# Fitting an antibody to L-dopachrome isomerase

The binder covers a patch of helix and loop on L-dopachrome isomerase from Salinivirgaceae. This surface is rich in aspartate and glutamate, with basic and hydrophobic side chains among them.

Target sequence, possibly one domain of the protein: MPYFKISMNKLLSGEQKHRALKSMHQLVVEALKKPDRFVMTSIADSQAMHFGLSDDPVAFVEFKSIGLPDTKALSAAICDLIMKEFDIEPDRVYIEFVDEPRNMFGHNRTTFEK

Starting antibody Fv: VH: QVQLVQSGAEVKKPGSSVKVSCKASGGTDSSNLVSWVRQAPGQGLEWMGWIVTINDNTNYAQKFQGRVIITADESSNTAYMELNSLKSEDTAVYYCAKAIRIRVLLGGRDKSIPILIWGQGTMVTVSS VL: DIVLTQTPLSLPVSLGDQASISCRSSQSLLLSSGTTYLHWYLQKPGQSPKLLIYKVSNRLSGVPDRFSGSGSGTDFTLKISRVEAEDLGVYFCSQRDVSYRYTFGAGTKLELK

Backbone model:
């Protein structure tokens, strides 16, 4: 059920994206203890973005899940990943955390509502 | 330009505590992270920890865990480092440091990179 | 923790000499991004450290071109092509990890013979 997306203004190679998607997946599994088969990761590079009227390296993160504890720790871990993989400083990263109700998360023609 | 101004020198007895202040002034700064580094006489630099001033999150070097307390007062743009249970080996110059962004040419492109700006240092002497 | 080992600890020179200072890291500083946060500072007596070289080889604006940095992975070097009197002092390498934890080399004192 987790969806982890990073949008950025930097241009990445295919190899950089492949490596980073794996790192993002590992972060989600370690942080949320969700099954591999439900984890979705995404990167959007080369986006037109400003932050503080600057086009210096910047990232916006969408992190959505059913159950989402300890967002301070998640924010730190996500920023560490972004610095390591993309050389984007944490002060130029925004993260939107969304803790979804089960009935608001669709999959396979239905929702996760029991 | 951002400047970091620290409190004055202090002389302390073993077993006591010291609290050093670091006030940021001049310029606009998006960085909320203030680091503390010390240097014993004739020795190298030793990182002690940092604080994120907007939410008071801290990270301490293992050597100082349990003895150092880093705090901030956002309204006065001032950070503090308190070191407890002082010993003679804590005699050092204590620096605060803050990352600021400067404009540089990198690969022919105009870029903004973070560099450390340091306070003037505060000498703390621990002696009987 | 990452340990930075500088050699030599003392480097006596005559003005006009070439100087070379080594910094060796206990583990690779190469990040997946291809970036290495290895920096060089000069500290003169009674002053705070001043940045000379950032990210291995990039001179800060106003730093003379006689200063150069090089290296990769675990081995890094600062060179001064012709030492001048204002270059005397203690040189430190530093590294920063992704969590803003810093480590510093022990320093190399560049001094007159």
């Amino acid at each position: 059920m987790p969806y982890f997306k990073i949008s950025m203004n930097k241009l990445l190679s295919g190899e950089q994206k492949h490596r980073a998607l794996k790192s993002m997946h590992q972060l989600v599994v370690e942080a949320l203890k969700k099954p591999d088969r439900f984890v979705m990761t995404s990167i959007a590079d080369s986006q037109a973005m400003h932050f503080g009227l600057s086009d210096d390296p910047v990232a916006f993160v969408e992190f959505k899940s059913i159950g989402l504890p300890d967002t301070k720790a998640l924010s730190a871990a996500i920023c560490d990943l972004i610095m390591k993989e993309f050389d984007i400083e944490p002060d130029r990263v925004y993260i939107e955390f969304v803790d979804e109700p089960r009935n608001m998360f669709g999959h396979n023609r239905t929702t996760f509502e029991k | 330009q951002v400047q970091l101004v620290q409190s004055g020198a202090e002389v302390k007895k073993p077993g006591s505590s010291v609290k050093v202040s670091c006030k940021a002034s001049g310029g606009t700064d998006s960085s909320n992270l203030v680091s503390w580094v010390r240097q014993a006489p004739g020795q190298g630099l030793e990182w002690m920890g940092w604080i994120v001033t907007i939410n008071d999150n801290t990270n301490y070097a293992q050597k100082f865990q349990g003895r150092v307390i880093i705090t901030a007062d956002e309204s006065s743009n001032t950070a503090y480092m308190e070191l407890n249970s002082l010993k003679s080996e804590d005699t050092a110059v204590y620096y605060c440091a803050k990352a600021i962004r400067i404009r540089v040419l990198l690969g022919g492109r105009d870029k903004s990179i973070p560099i450390l700006i340091w306070g003037q240092g505060t000498m703390v002497t621990v002696s009987s | 923790d990452i340990v930075l080992t500088q050699t030599p600890l003392s480097l006596p020179v005559s003005l006009g000499d070439q100087a070379s200072i080594s910094c060796r890291s206990s583990q690779s500083l190469l990040l997946s991004s291809g970036t290495t946060y290895l920096h060089w500072y000069l500290q003169k007596p009674g002053q705070s450290p001043k940045l000379l070289i950032y990210k291995v080889s990039n001179r800060l604006s106003g730093v003379p071109d006689r200063f150069s940095g090089s290296g990769s992975g675990t081995d890094f070097t600062l060179k001064i092509s012709r030492v001048e009197a204002e270059d005397l002092g203690v040189y430190f390498c530093s590294q920063r990890d992704v969590s803003y934890r810093y480590t510093f080399g022990a320093g190399t004192k560049l001094e007159l013979k």

Every structure and outcome here is a model's prediction, untested by experiment.

The prefixes H: and L: mark the binder's heavy and light chains, and residues without a prefix belong to the target. Numbering runs sequentially along each chain. Each mutant is built on, and compared with, the best design so far, called the template.

## 1. H:P114T

H:P114, in CDR-H3, rests against the target's E89. With threonine here, predicted binding is about the same, and the template stays. The new hydroxyl hydrogen-bonds to E89, apparently an even trade for proline's packing.

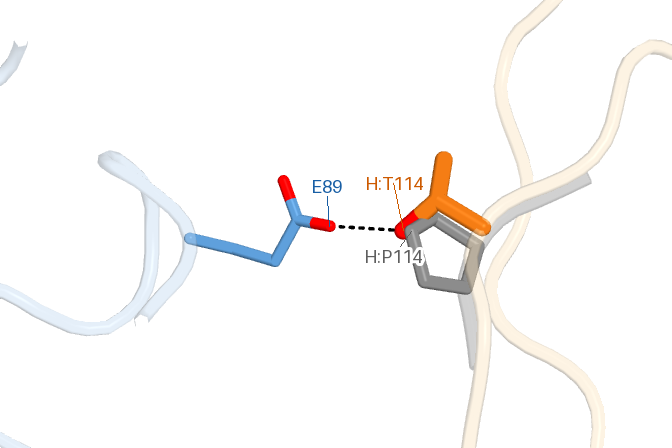
H:P114T beside E89, with the old side chain in gray, the new one in orange and the target in blue. Each close-up shows one of several predicted models, with close polar atoms joined by dashes; the text goes by what most predictions agree on, which may be fewer bonds.

## 2. H:N57D

H:N57, in CDR-H2, has no lasting contact with the target. The mutant is about as likely to bind, by the model, and is set aside. Aspartate forms a salt bridge with K72, but such a pair may barely repay the cost of shedding water.

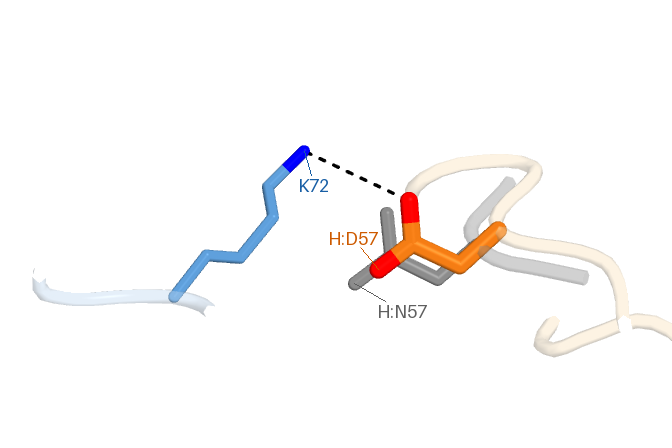
H:N57D with the target's K72.

## 3. H:S30L

H:S30, in CDR-H1, only grazes D91. Leucine leaves predicted binding essentially unchanged, so the template holds. The larger side chain finds no steady partner, and its hydrophobic surface presumably goes unused.

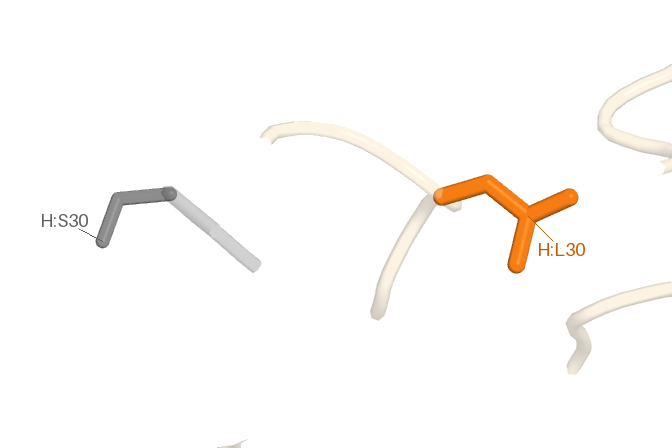
H:S30L, with the old binder overlaid on the new pose and no target residue near enough to draw.

## 4. H:N57D and H:A99K

The CDR-H2 aspartate returns alongside a lysine at H:A99 in CDR-H3. Neither original residue touches the target consistently. Predicted binding is stronger, and both edits enter the template.

H:D57 pairs with K72, while H:K99 forms salt bridges with E89 and D91. Since H:N57D alone makes little difference, the likely source of the gain is the lysine, which brings positive charge to neighboring carboxylates.

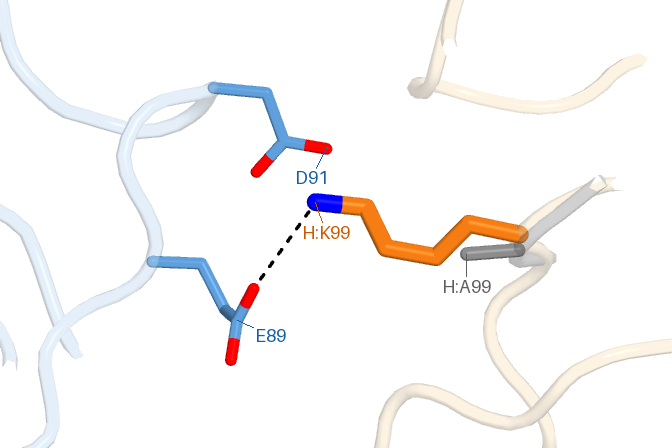
H:A99K with the target's E89 and D91.

## 5. H:P114K and L:Y37R

H:P114 packs against E89, while L:Y37, in CDR-L1, lies against M83 and hydrogen-bonds to D87. By the model, this mutant is less likely to bind, and it is dropped.

H:K114 makes a salt bridge with D91. L:R37 keeps the M83 contact and pairs with D87 and E89, but L:Y100 loses its packing on E89. The added cations may crowd an already well-served region, though this mutant cannot separate their effects.

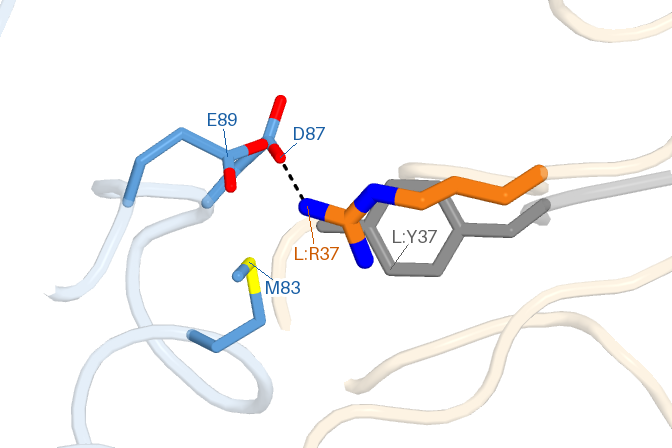
L:Y37R with the target's M83, D87 and E89.

## 6. L:S32L and L:S33L

These CDR-L1 serines sit at the end of a target helix. L:S32 hydrogen-bonds to R19 and E85 and touches K84. L:S33 hydrogen-bonds to the K84 backbone and nestles against E85 and F86.

Predicted binding is far weaker, and neither edit is kept. The model cannot place the binder with confidence. Leucines probably overfill this close, polar fit, and they lack serine's hydroxyl. Either or both could be responsible.

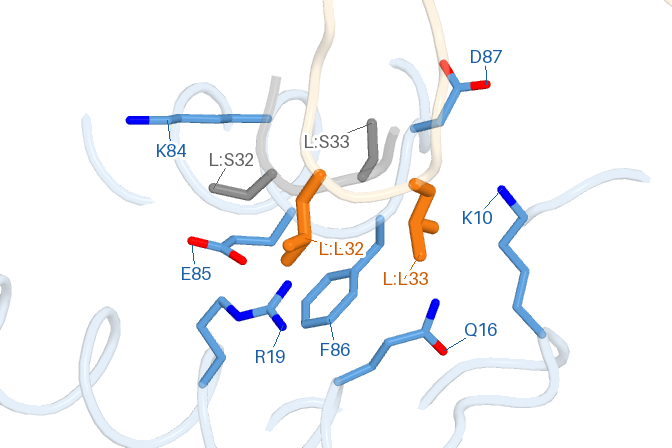
L:S32L and L:S33L amid target residues including R19, K84, E85 and F86.

## 7. H:P114K

Lysine now replaces the proline against E89 with no accompanying edit. The result is weaker predicted binding, so proline stays.

H:K114 still packs on E89 and pairs with D91, but H:R101 loses its own D91 salt bridge and L:Y100 its E89 packing. Given that threonine is tolerated on the earlier template, the trouble seems to be a long cation competing with its neighbors.

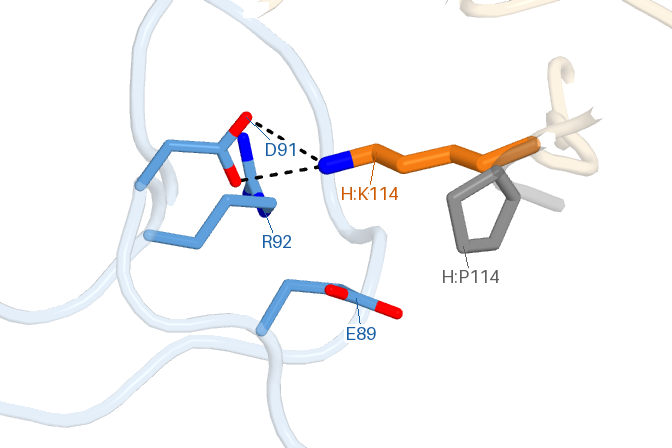
H:P114K with the target's E89, D91 and R92.

## 8. L:T35K

L:T35, in CDR-L1, touches D87 and hydrogen-bonds to it. Predicted binding hardly moves, and threonine is retained. Lysine lies against D87 without forming a salt bridge, perhaps because L:K55 already supplies that partner.

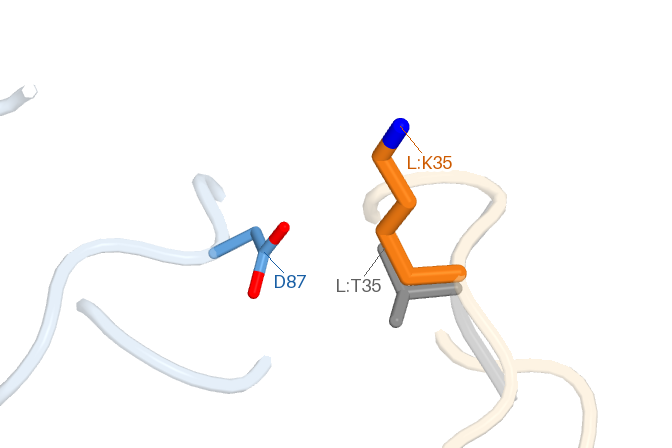
L:T35K with the target's D87.

## 9. L:L31K

L:L31, also in CDR-L1, packs against K84. The lysine mutant is less likely to bind, by the model, and is discarded. L:K31 only brushes K84. Leucine probably suits the hydrocarbon stem of that target lysine, whereas another positive charge is repelled.

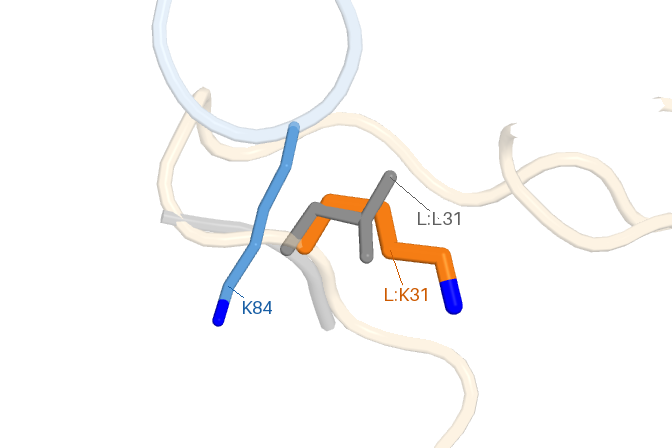
L:L31K with the target's K84.

## 10. L:S33T

This edit adds a methyl group to the serine that hydrogen-bonds to the K84 backbone and contacts E85 and F86. The mutant is far less likely to bind, by the model, so serine remains.

No reliable binding pose emerges. Because threonine keeps the hydroxyl, shape is the likely problem: the site seems too tight for extra bulk, which also fits the leucine result in mutant 6.

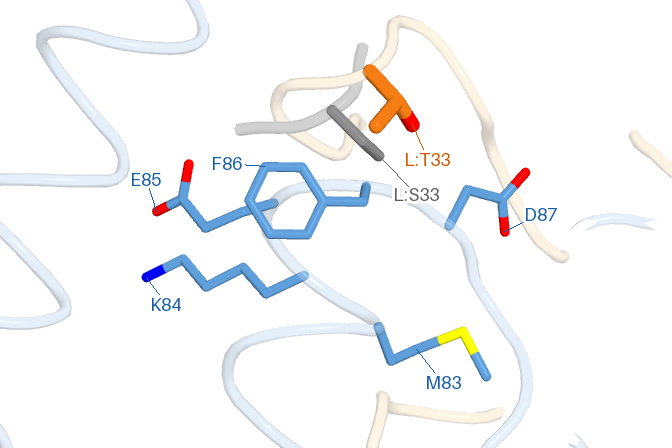
L:S33T beside the target's M83, K84, E85, F86 and D87.

## 11. H:L116F

H:L116, in CDR-H3, makes no steady contact with the target. Phenylalanine gives stronger predicted binding and joins the template.

The ring makes no steady contact either, so direct interactions do not explain the gain. The backbone of H:S112 does regain a hydrogen bond to D56, hinting that the ring may help position the loop.

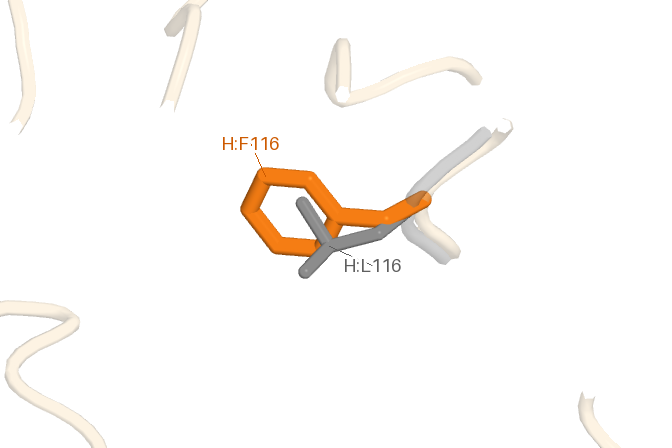
H:L116F, with no target residue close enough to show.

## 12. H:S31Y and L:V98Y

H:S31, in CDR-H1, skims D91, and L:V98, in CDR-L3, sits against D80, M83 and K84. With tyrosine at both, predicted binding is weaker, and the pair is rejected.

H:Y31 packs on D91, and L:Y98 keeps valine's partners. However, H:D57 loses its salt bridge with K72, H:K99 its bridge with D91, and L:S99 its hydrogen bond to D80. One or both rings may push the surfaces out of alignment.

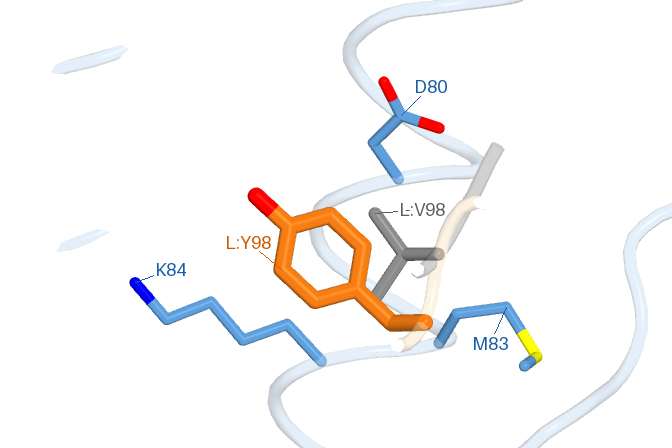
L:V98Y with the target's D80, M83 and K84.

## 13. L:S99K

L:S99, in CDR-L3, hydrogen-bonds to D80. By the model, the lysine mutant is more likely to bind, and it becomes the template.

L:K99 both packs against D80 and forms a salt bridge with it. The edit probably pays because this carboxylate has only a neutral binder partner beforehand.

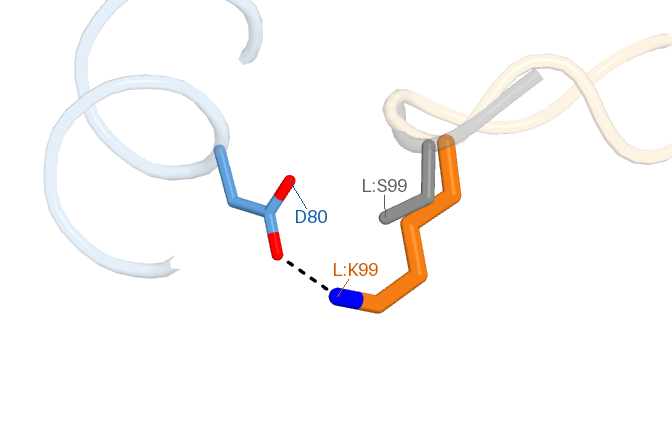
L:S99K with the target's D80.

## 14. H:S31I and H:S112I

H:S31 lies at the fringe of D91, while H:S112, in CDR-H3, hydrogen-bonds to D56 through its side chain and backbone. The isoleucines make predicted binding weaker and are not carried forward.

H:I31 packs on D91 and H:I112 on D56, where the hydrogen bonds disappear. Covering carboxylates with hydrocarbon is plausibly costly, although the loss cannot be pinned on either edit.

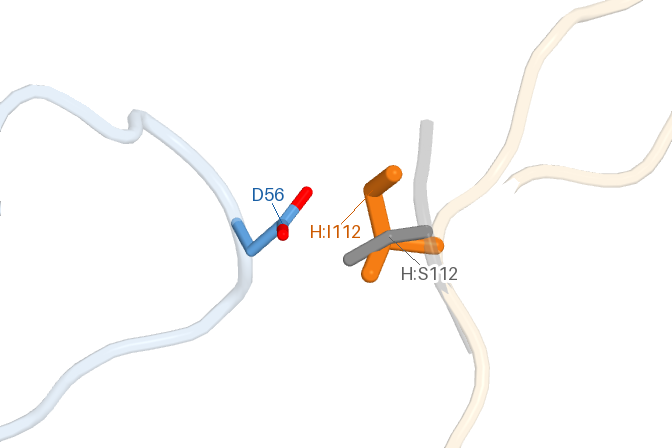
H:S112I with the target's D56.

## 15. H:K111Q and L:T35S

H:K111, in CDR-H3, makes glancing contact with D55 and D56, and L:T35 rests on D87. The model finds this mutant about equally likely to bind, leaving the template in place.

H:Q111 has no steady partner, and L:S35 touches and hydrogen-bonds to D87. H:S112 loses its backbone hydrogen bond to D56. These changes may be individually minor, or they may cancel.

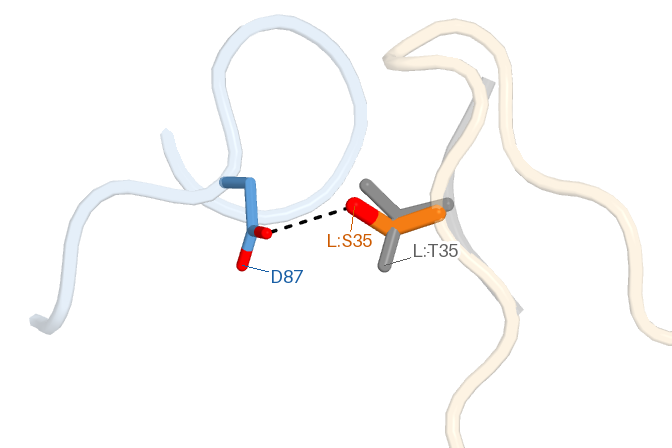
L:T35S with the target's D87.

## 16. H:D57N

This edit restores the starting asparagine in place of the aspartate paired with K72. Predicted binding is much the same, and the template keeps H:D57. The salt bridge vanishes at no evident cost, agreeing with mutant 2 and supporting H:A99K as the useful edit in mutant 4.

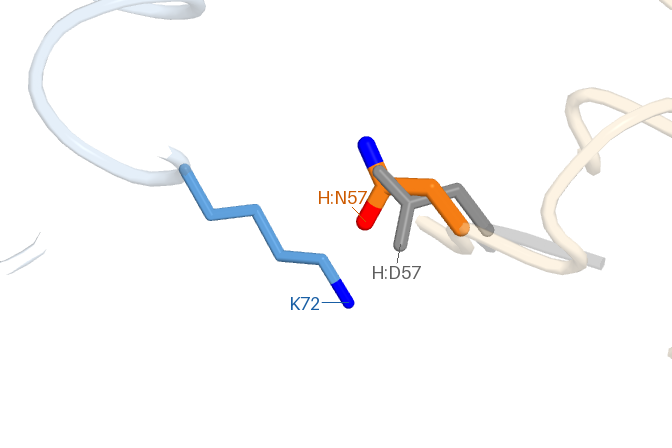
H:D57N with the target's K72.

## 17. H:S112N

Asparagine replaces the serine hydrogen-bonded to D56. There is no clear change in predicted binding, so serine stays. H:N112 preserves the side-chain and backbone hydrogen bonds and adds some packing, suggesting that either compact donor serves here.

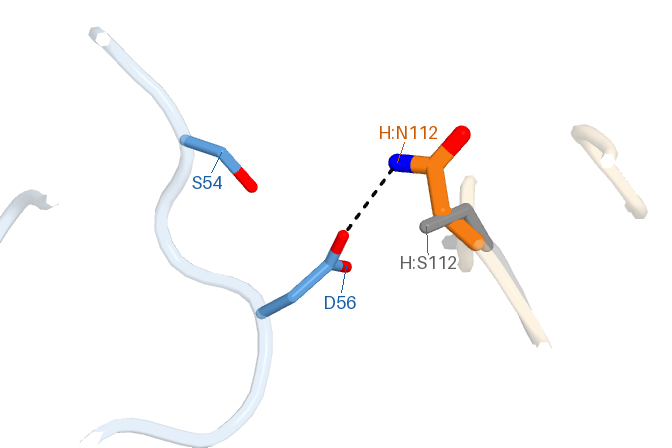
H:S112N with the target's S54 and D56.

## What this target wants

The best design overall is mutant 13, which carries H:N57D, H:A99K, H:L116F and L:S99K. Its predicted binding is far stronger than that of the starting antibody, and its modelled interface is moderately confident.

Final sequence: VH: QVQLVQSGAEVKKPGSSVKVSCKASGGTDSSNLVSWVRQAPGQGLEWMGWIVTINDDTNYAQKFQGRVIITADESSNTAYMELNSLKSEDTAVYYCAKKIRIRVLLGGRDKSIPIFIWGQGTMVTVSS VL: DIVLTQTPLSLPVSLGDQASISCRSSQSLLLSSGTTYLHWYLQKPGQSPKLLIYKVSNRLSGVPDRFSGSGSGTDFTLKISRVEAEDLGVYFCSQRDVKYRYTFGAGTKLELK

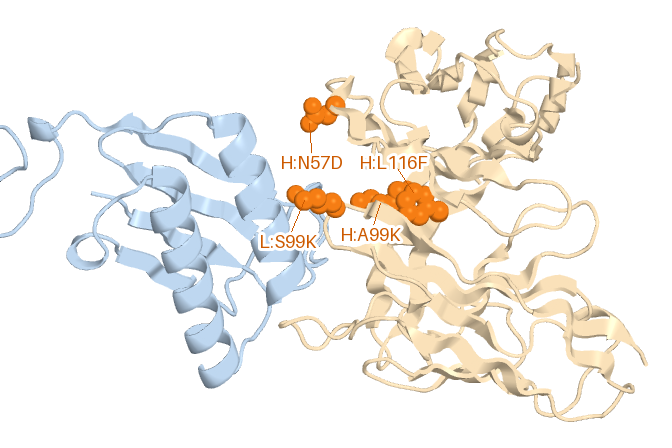
The final complex, with the target in pale blue, the binder in pale orange and the changed side chains as orange spheres.

The predictions favor well-placed positive charges: H:K99 at E89 and D91, and L:K99 at D80. They join salt bridges from H:R101 to D56, L:K55 to D87 and L:R96 to E89. The pairing of H:D57 with K72 appears optional.

Along the target helix, fit seems to matter most. The model favors serine at L:33 against the K84 backbone and leucine at L:31 against the K84 side chain, with L:V98, L:Y37 and L:Y100 covering M83. A compact hydrogen-bond donor suits H:112, proline or threonine suits H:114, and phenylalanine is preferred at H:116, apparently indirectly.

The predictions argue against added bulk at L:33 and against lysine at L:31 or H:114. They also disfavor, at least as paired here, large uncharged replacements beside the target's carboxylates. A new contact is most promising when it leaves the existing ones intact.